A nanobody against a PAS domain-containing protein

A tyrosine on one helix is the landmark of this site, flanked by a valine and a methionine and bordered by acidic residues. It belongs to our target, a PAS domain-containing protein from the Patescibacteria group. All structures here are computed, and every change in binding is a prediction, with no measurement behind it.

Target: MAEDTHHEHLIKELTQLLEPVLTGSPQAVYLYLDDTHKACNQKFADLIGYTSPEEWVANENPIDDVDEEDQERTVKAYMNASTNLKASEEKINLVKKDGEKISVEVIFVPLSYRNEIFVLHFIERR

Starting nanobody: DVQLQESGGGSVQAGGSLTLSCTASGLDVGSMIMGWYRQAPGKERELIATITKRRVIVYKDSVQGRFIITRDNTGDNTKSTVTLQMNRLKPEDTAVYYCNTRYMGSSRQTWGQGTRVTVSS

Predicted complex (target, then binder):
């Protein structure tokens, strides 16, 4: 409960701070604190078949957007990034809202802000 | 307020098996990442295995194929039990094993008291 309130403030603050990246990037971008506190640009929502960033944020199981065969690698990359604060890159398949699989390259960029770790993801279709 | 209860450690000879158990209790613990770390004397604590609410599993390379993590959540998400089955144990697996919980992306973690595992040659 206190953790949820803290992350609710953080995601709003981070989204505003990173607005130039979210709106100005030529790539699909999302930032992630936890499954219920995340944000993305319209390019990412479009990429995976959501109508809007808000619709994607409402999905409390974003790992389901990753093809089942690639979920372990994705979680491993996240855990390594969040533990070591080191960026990495993975080639994975995403699953769009309509079930279509798409091949992407994801760059994981872990950052520390106010004693929390968030991960910024840059996604490019292959 | 997450509370952890660990069990299952002990001593075995090389090649043997042990099972560790950890139950997390609290509000919405079924949504947390749970896992096991270990710490041998003079070494840093290291990740052994984690499992997410969607049962996505990550193992340390040296235990893959020997250790099996599983998870059982109550329907109301107030209890989550993870089990680590450790097979074909080696002397280098000797350590104190710690249960861990956290939200993905959170720096805030809850640690168990630790469970000693001793593997003799």
């Amino acid at each position: 409960m206190a953790e949820d309130t803290h992350h609710e403030h953080l995601i709003k603050e981070l989204t505003q701070l990173l607005e130039p990246v979210l709106t100005g990037s030529p790539q699909a971008v999302y930032l992630y604190l936890d499954d219920t506190h995340k944000a993305c640009n319209q390019k990412f929502a479009d990429l995976i078949g959501y109508t809007s960033p808000e619709e994607w944020v409402a999905n409390e199981n974003p790992i389901d957007d990753v093809d089942e065969e690639d979920q372990e690698r994705t979680v491993k990359a996240y855990m390594n990034a969040s533990t070591n604060l080191k960026a990495s890159e993975e080639k994975i398949n995403l699953v769009k809202k309509d079930g279509e699989k798409i091949s992407v390259e994801v760059i994981f960029v872990p950052l520390s802000y106010r004693n929390e770790i968030f991960v910024l993801h840059f996604i490019e279709r292959r | 307020d997450v509370q952890l209860q660990e069990s299952g450690g002990g001593s075995v000879q090389a090649g043997g098996s042990l099972t560790l158990s950890c139950t997390a209790s609290g509000l919405d613990v079924g949504s947390m990442i749970m896992g096991w770390y270990r710490q041998a004397p003079g070494k840093e604590r290291e990740l052994i295995a984690t499992i997410t609410k969607r049962r996505v599993i990550v193992y340390k390379d040296s235990v893959q194929g020997r250790f099996i993590i599983t998870r059982d959540n109550t329907g109301d998400n107030t209890k989550s039990t993870v089990t680590l089955q450790m097979n074909r144990l080696k002397p280098e697996d000797t350590a104190v094993y710690y249960c861990n919980t956290r939200y993905m992306g959170s720096s805030r973690q809850t640690w168990g008291q630790g469970t000693r595992v001793t593997v003799s040659s």

We number each chain sequentially, without an antibody numbering scheme. Each design is built on and compared with the baseline, the best design so far.

Design 1. Mutating threonine 52 to glycine in CDR2 and tyrosine 103 to phenylalanine in CDR3 is predicted to impair binding. In the baseline, Thr52 rests against target Val75, while Tyr103 only grazes target Glu3. The mutant has no reliable pose, so we cannot tell which loss matters.

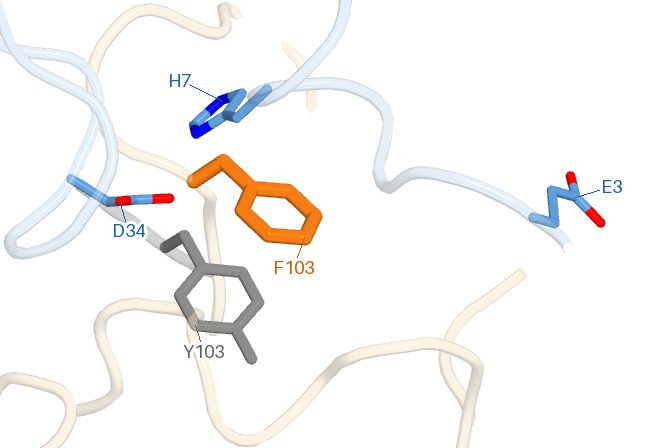
Tyrosine 103 to phenylalanine near target Glu3, His7 and Asp34, with the old side chain gray, the new one orange and target residues blue. The close-ups each come from a single predicted structure, whose polar contacts are dashed; the text counts only contacts that most of the models share.

Design 2. With lysine 53 to tyrosine and arginine 54 to lysine in CDR2, predicted affinity is about unchanged. The salt bridges from Lys53 to target Asp35 and from Arg54 to target Asp64 disappear. Tyr53 finds no stable partner, and Lys54 hydrogen-bonds to target Asn61. New contacts elsewhere, including binder Ile33 against target Met79, may compensate. The baseline stays.

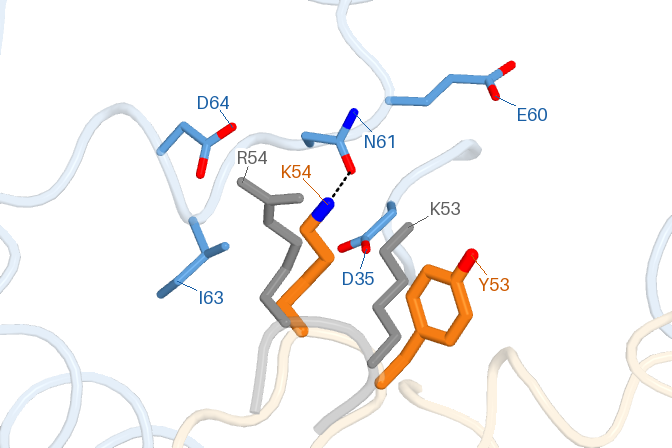
Lysine 53 to tyrosine and arginine 54 to lysine, with target Asp35, Glu60, Asn61 and Asp64.

Design 3. Valine 56 to arginine, in CDR2, gives a far poorer predicted binder. The valine sits against Gln71 and Val75 on the target helix, and with arginine the model finds no dependable pose. A long, charged side chain probably fits this close packing badly.

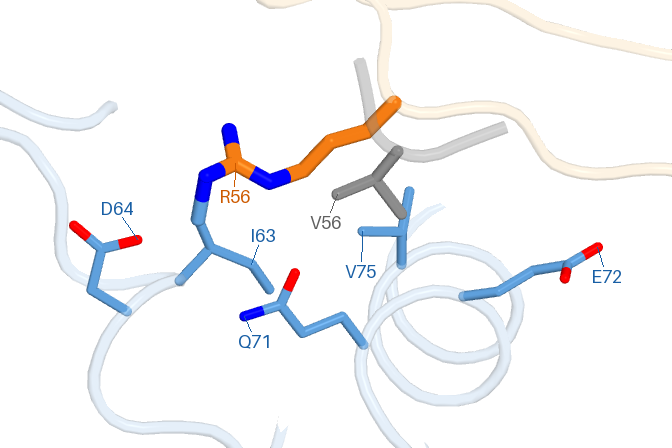
Valine 56 to arginine, with target Gln71, Glu72 and Val75.

Design 4. We change threonine 52 to aspartate and glycine 105 to aspartate, and the modelled interaction gets weaker. Thr52 had contacted target Val75, and the backbone of Gly105 in CDR3 had hydrogen-bonded to target Tyr78. The new pose is uncertain, but added negative charge plausibly suits this acidic surface poorly.

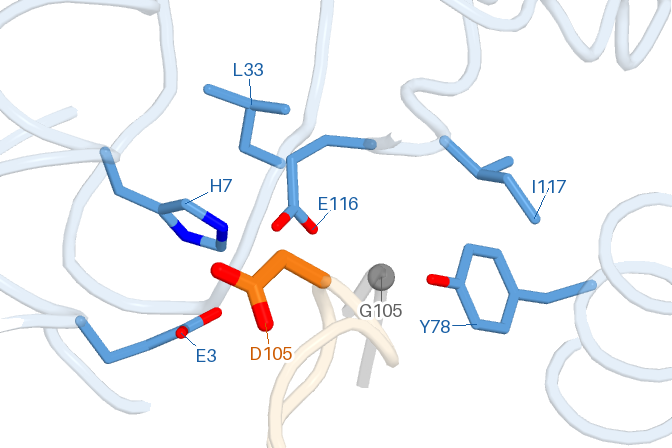
Glycine 105 to aspartate, laid onto the earlier pose, near target Leu33, Tyr78 and Glu116.

Design 5. Aspartate 28 to asparagine and valine 29 to lysine, in CDR1, are predicted to improve binding greatly. Neither original residue had a lasting contact. Asn28 now brushes target Asp4, and Lys29 brushes target Asp35, Thr36 and Glu60. The neighbors engage too: binder Gly30 makes a backbone-to-backbone hydrogen bond with target Asp35, and Ser31 packs against that residue. Removing a negative charge and adding a positive one may let the loop approach the acidic patch, though we cannot divide the credit. This becomes the baseline.

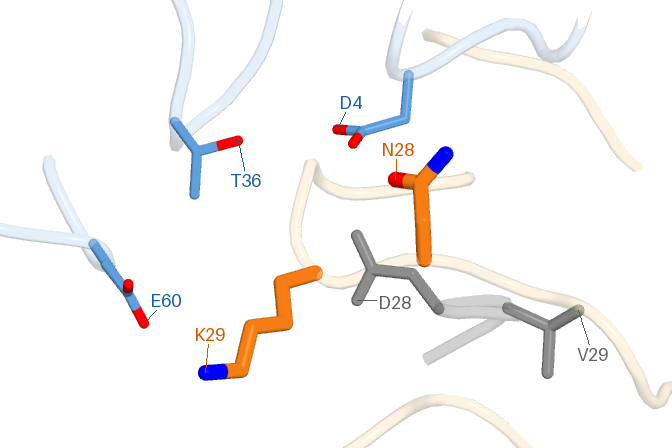
Aspartate 28 to asparagine and valine 29 to lysine, with the old binder laid onto the new pose, near target Asp4, Thr36 and Glu60.

Design 6. Predicted affinity is lower with glycine 30 to alanine and tyrosine 103 to valine. Ala30 touches target Asp34 but loses the backbone bond to Asp35. Tyr103 had by now settled against target Glu3, His7 and Asp34, which the shorter valine hardly reaches. Either loss could be responsible.

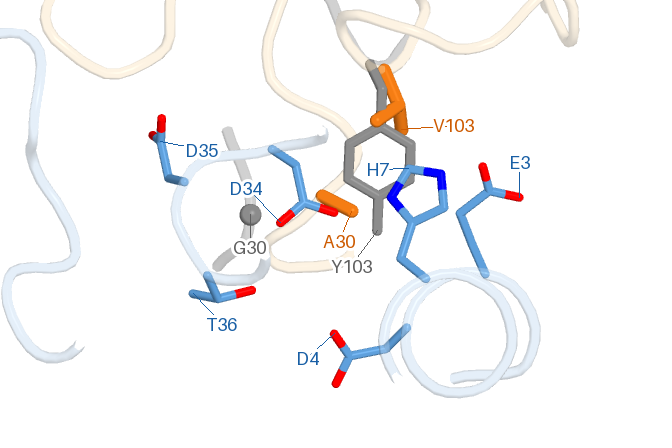
Glycine 30 to alanine and tyrosine 103 to valine, with target Glu3, His7, Asp34 and Asp35.

Design 7. Arginine 108 to alanine, in CDR3, weakens the modelled interaction. Arginine lies along target Glu3 and forms a salt bridge with it, whereas alanine makes only a glancing contact. This single mutation suggests that reach and positive charge are useful here.

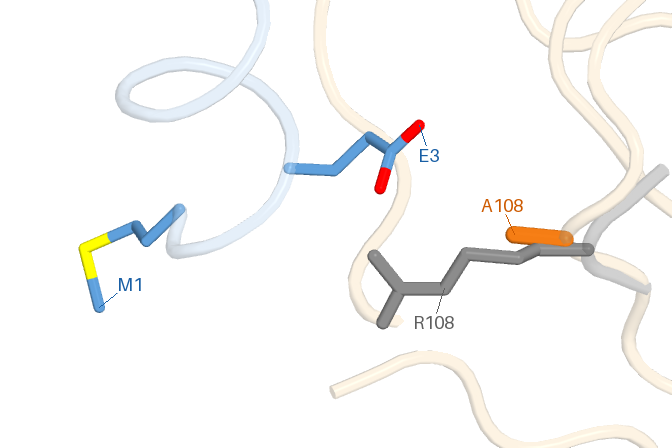
Arginine 108 to alanine, with target Met1 and Glu3.

Design 8. Asparagine 28 to tyrosine with glycine 30 to histidine makes a poorer predicted binder. Tyr28 lies against target Met1 and Asp4, and His30 also meets Asp4. The backbone bond to target Asp35 is gone, however, and the added ring contacts apparently do not make up for the disturbance.

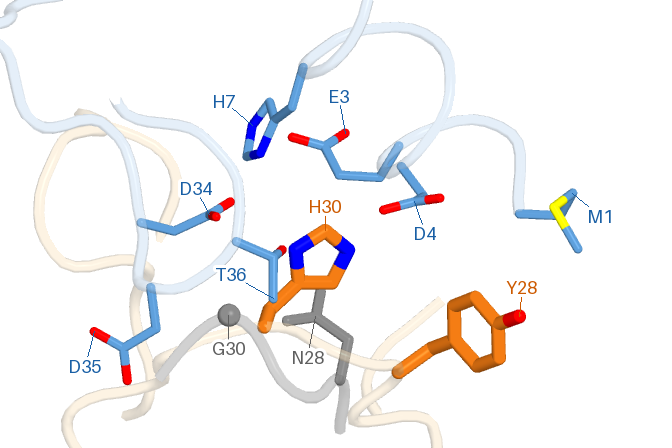
Asparagine 28 to tyrosine and glycine 30 to histidine, with target Met1, Asp4 and Asp35.

Design 9. Glycine 30 to leucine, on its own, is predicted to impair binding. Leucine finds no steady partner, the backbone bond to target Asp35 breaks, and binder Ser31 stops packing against that aspartate. Glycine probably allows a close approach or loop shape that a side chain hinders.

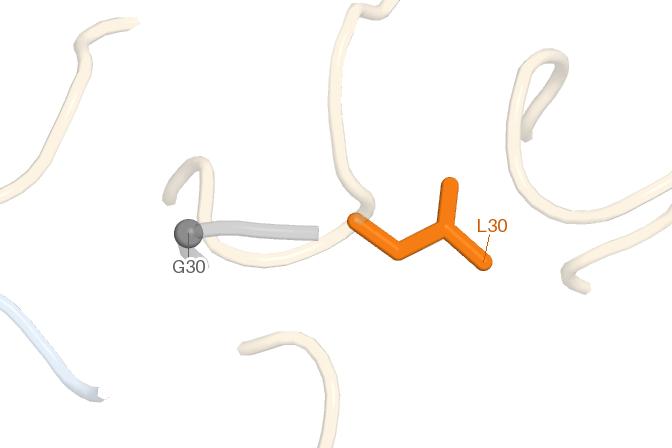
Glycine 30 to leucine, with the old binder laid onto the new pose and no target residue near enough to draw.

Design 10. Serine 106 to asparagine, in CDR3, leaves predicted affinity essentially level. A faint contact with target Glu3 gives way to faint ones with target Ser82 and Ile117. Neither side chain seems to contribute much, and we keep serine.

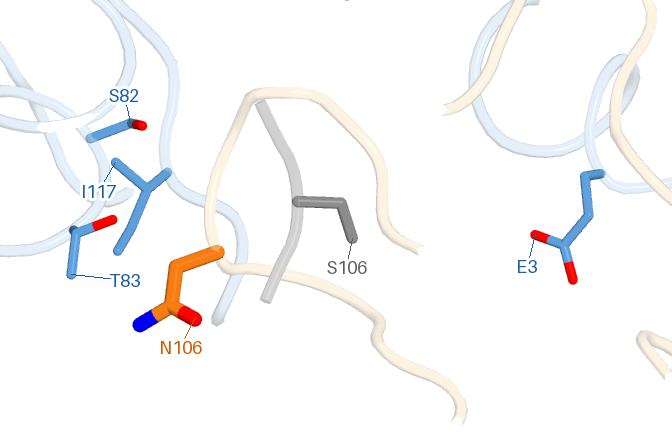
Serine 106 to asparagine, with target Glu3, Ser82 and Ile117.

Design 11. The modelled interaction gets weaker with serine 31 to alanine and glycine 105 to asparagine. Gly105 had only skimmed the surface, while Asn105 hydrogen-bonds to the backbone of target Leu33 and packs against Leu33 and Tyr78. Ala31 still touches target Asp35 but lacks the hydroxyl to bond with it. That loss may outweigh the gain, or asparagine may itself fit poorly.

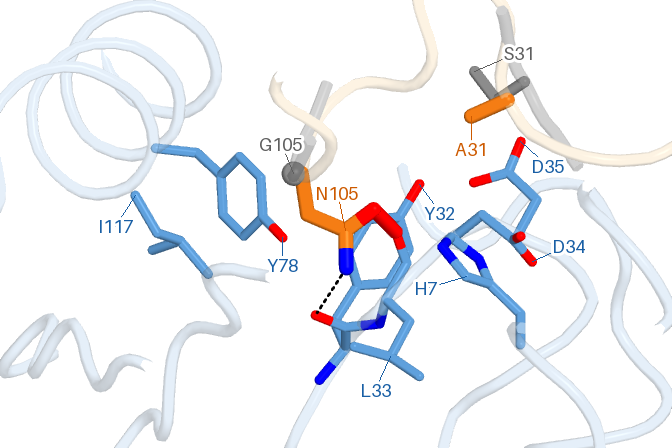
Serine 31 to alanine and glycine 105 to asparagine, with target Leu33, Asp35 and Tyr78.

Design 12. For glycine 30 to isoleucine and serine 31 to glycine, predicted affinity is much lower. Ile30 leans on target Asp34, and Gly31 has no lasting contact. Both positions lose their hydrogen bonds to target Asp35, which probably loosens CDR1's hold.

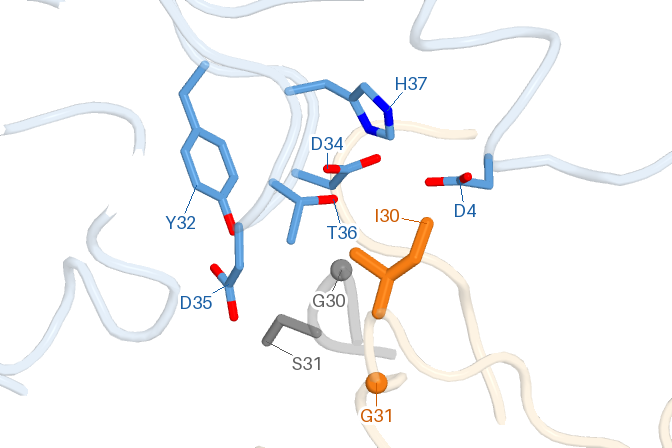
Glycine 30 to isoleucine and serine 31 to glycine, with target Asp34, Asp35 and Thr36.

Design 13. Valine 56 to isoleucine and tyrosine 103 to arginine together are predicted to impair binding. Ile56 keeps the valine's contacts and adds target Glu72. Arg103 forms salt bridges with target Asp4 and Asp34 and a hydrogen bond with His7. These contacts look favorable and do not explain the result.

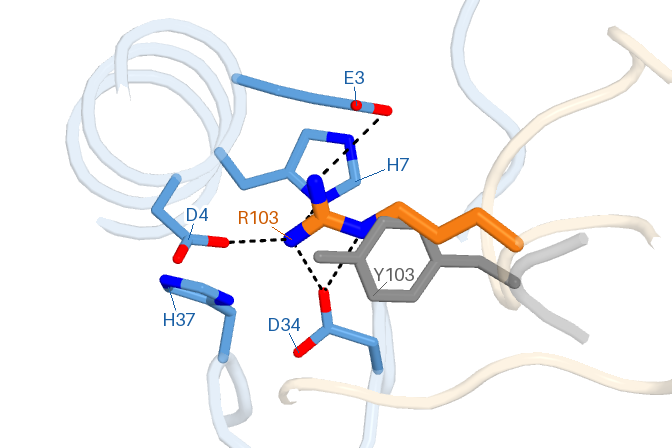
Tyrosine 103 to arginine, with target Glu3, Asp4, His7 and Asp34.

Design 14. Glycine 105 to serine yields a better predicted binder. Where glycine made only light contact, serine hydrogen-bonds to the backbone of target Leu33 and packs against Leu33 and Tyr78. This seems to outweigh losing binder Thr52's contact with target Val75 and Arg108's salt bridge to target Glu3. Asparagine made the same contacts in design 11, so its larger size or its companion mutation may account for the difference. Ser105 joins the baseline.

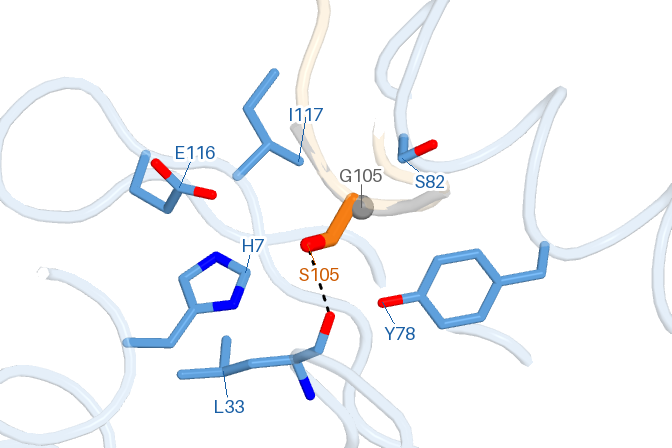
Glycine 105 to serine, with target Leu33, Tyr78 and Ser82.

Design 15. Lysine 29 to arginine with tyrosine 103 to isoleucine lowers predicted affinity. Arginine preserves the salt bridge that Lys29 now makes with target Glu60. Ile103 touches target Glu3, His7 and Asp34, where this baseline's tyrosine packs only against His7. Binder Ser105 slips off target Tyr78, which may matter, but the contacts offer no clear explanation.

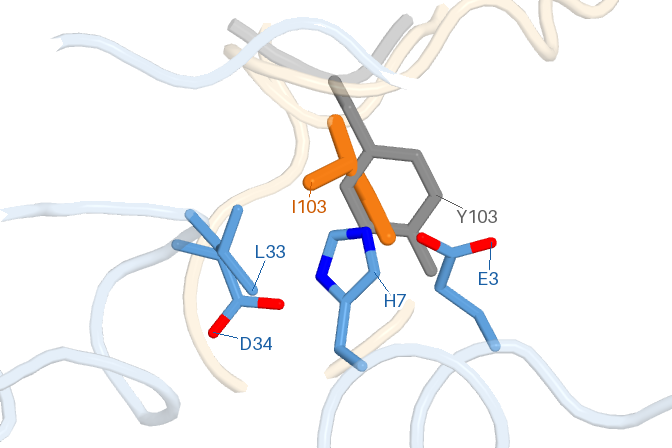
Tyrosine 103 to isoleucine, with target Glu3, His7 and Asp34.

Design 16. With methionine 32 to glutamine in CDR1 and methionine 104 to leucine in CDR3, the modelled interaction gets stronger. Neither residue at 32 holds a target contact. Leu104, like methionine, packs against target Tyr32, Tyr78 and Met79, with a backbone hydrogen bond to Ser82. CDR1 shifts: Asn28 and Ser31 engage target Asp34, while Gly30 loses its bond to target Asp35. Leucine's lower flexibility or this shift could help, but neither mutation is tested alone. We keep both.

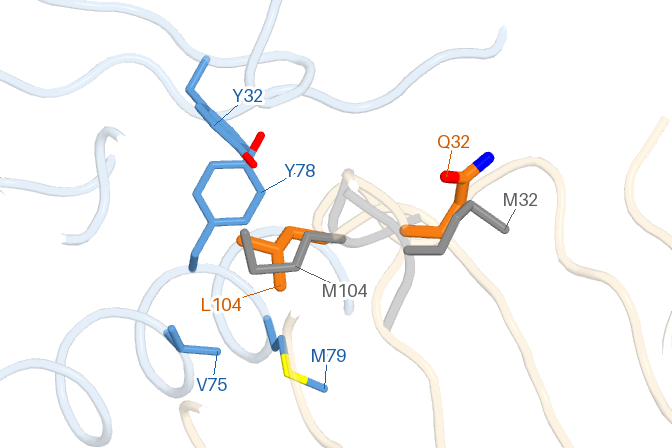
Methionine 104 to leucine and methionine 32 to glutamine, with target Tyr32, Tyr78 and Met79.

Design 16 is the best overall, carrying Asn28, Lys29, Gln32, Leu104 and Ser105. It has a confidently modelled interface and is a far better predicted binder than the start.

Final nanobody: DVQLQESGGGSVQAGGSLTLSCTASGLNKGSQIMGWYRQAPGKERELIATITKRRVIVYKDSVQGRFIITRDNTGDNTKSTVTLQMNRLKPEDTAVYYCNTRYLSSSRQTWGQGTRVTVSS

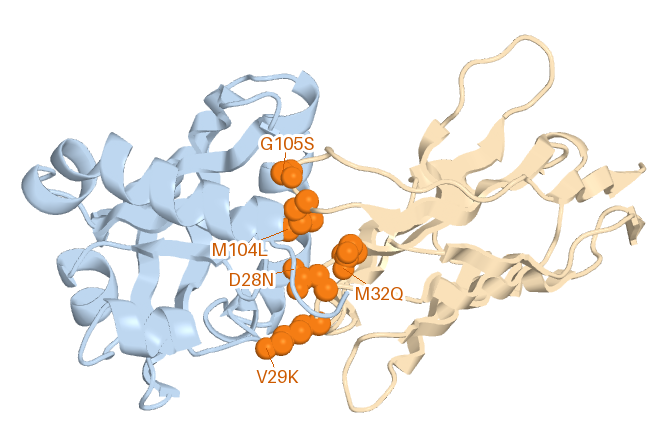
The final complex, with the target pale blue, the binder pale orange and the side chains that differ from the start as orange spheres.

So what does this target want? The predictions favor hydrophobic packing along its helix: binder Leu104 against target Tyr78 and its neighbors, Ile33 against Met79, and compact Thr52 and Val56 against Val75. At binder position 105, they favor a small, neutral hydrogen-bond donor.

Around that patch, they favor positive and neutral polar side chains facing the target's acids. In the final model, binder Lys29 pairs with target Glu3 and Glu60, Arg108 with Asp4 and Glu116, and Asn28 and Ser31 meet Asp34 and Asp35. Binder Lys53 and Arg54 also form salt bridges, though replacing them together makes little predicted difference.

The predictions argue against a side chain at binder position 30, arginine at 56, trimming Arg108 and, less certainly, adding acidic residues. They also lean toward keeping Ser31 and Tyr103, although every replacement of either comes with a second mutation.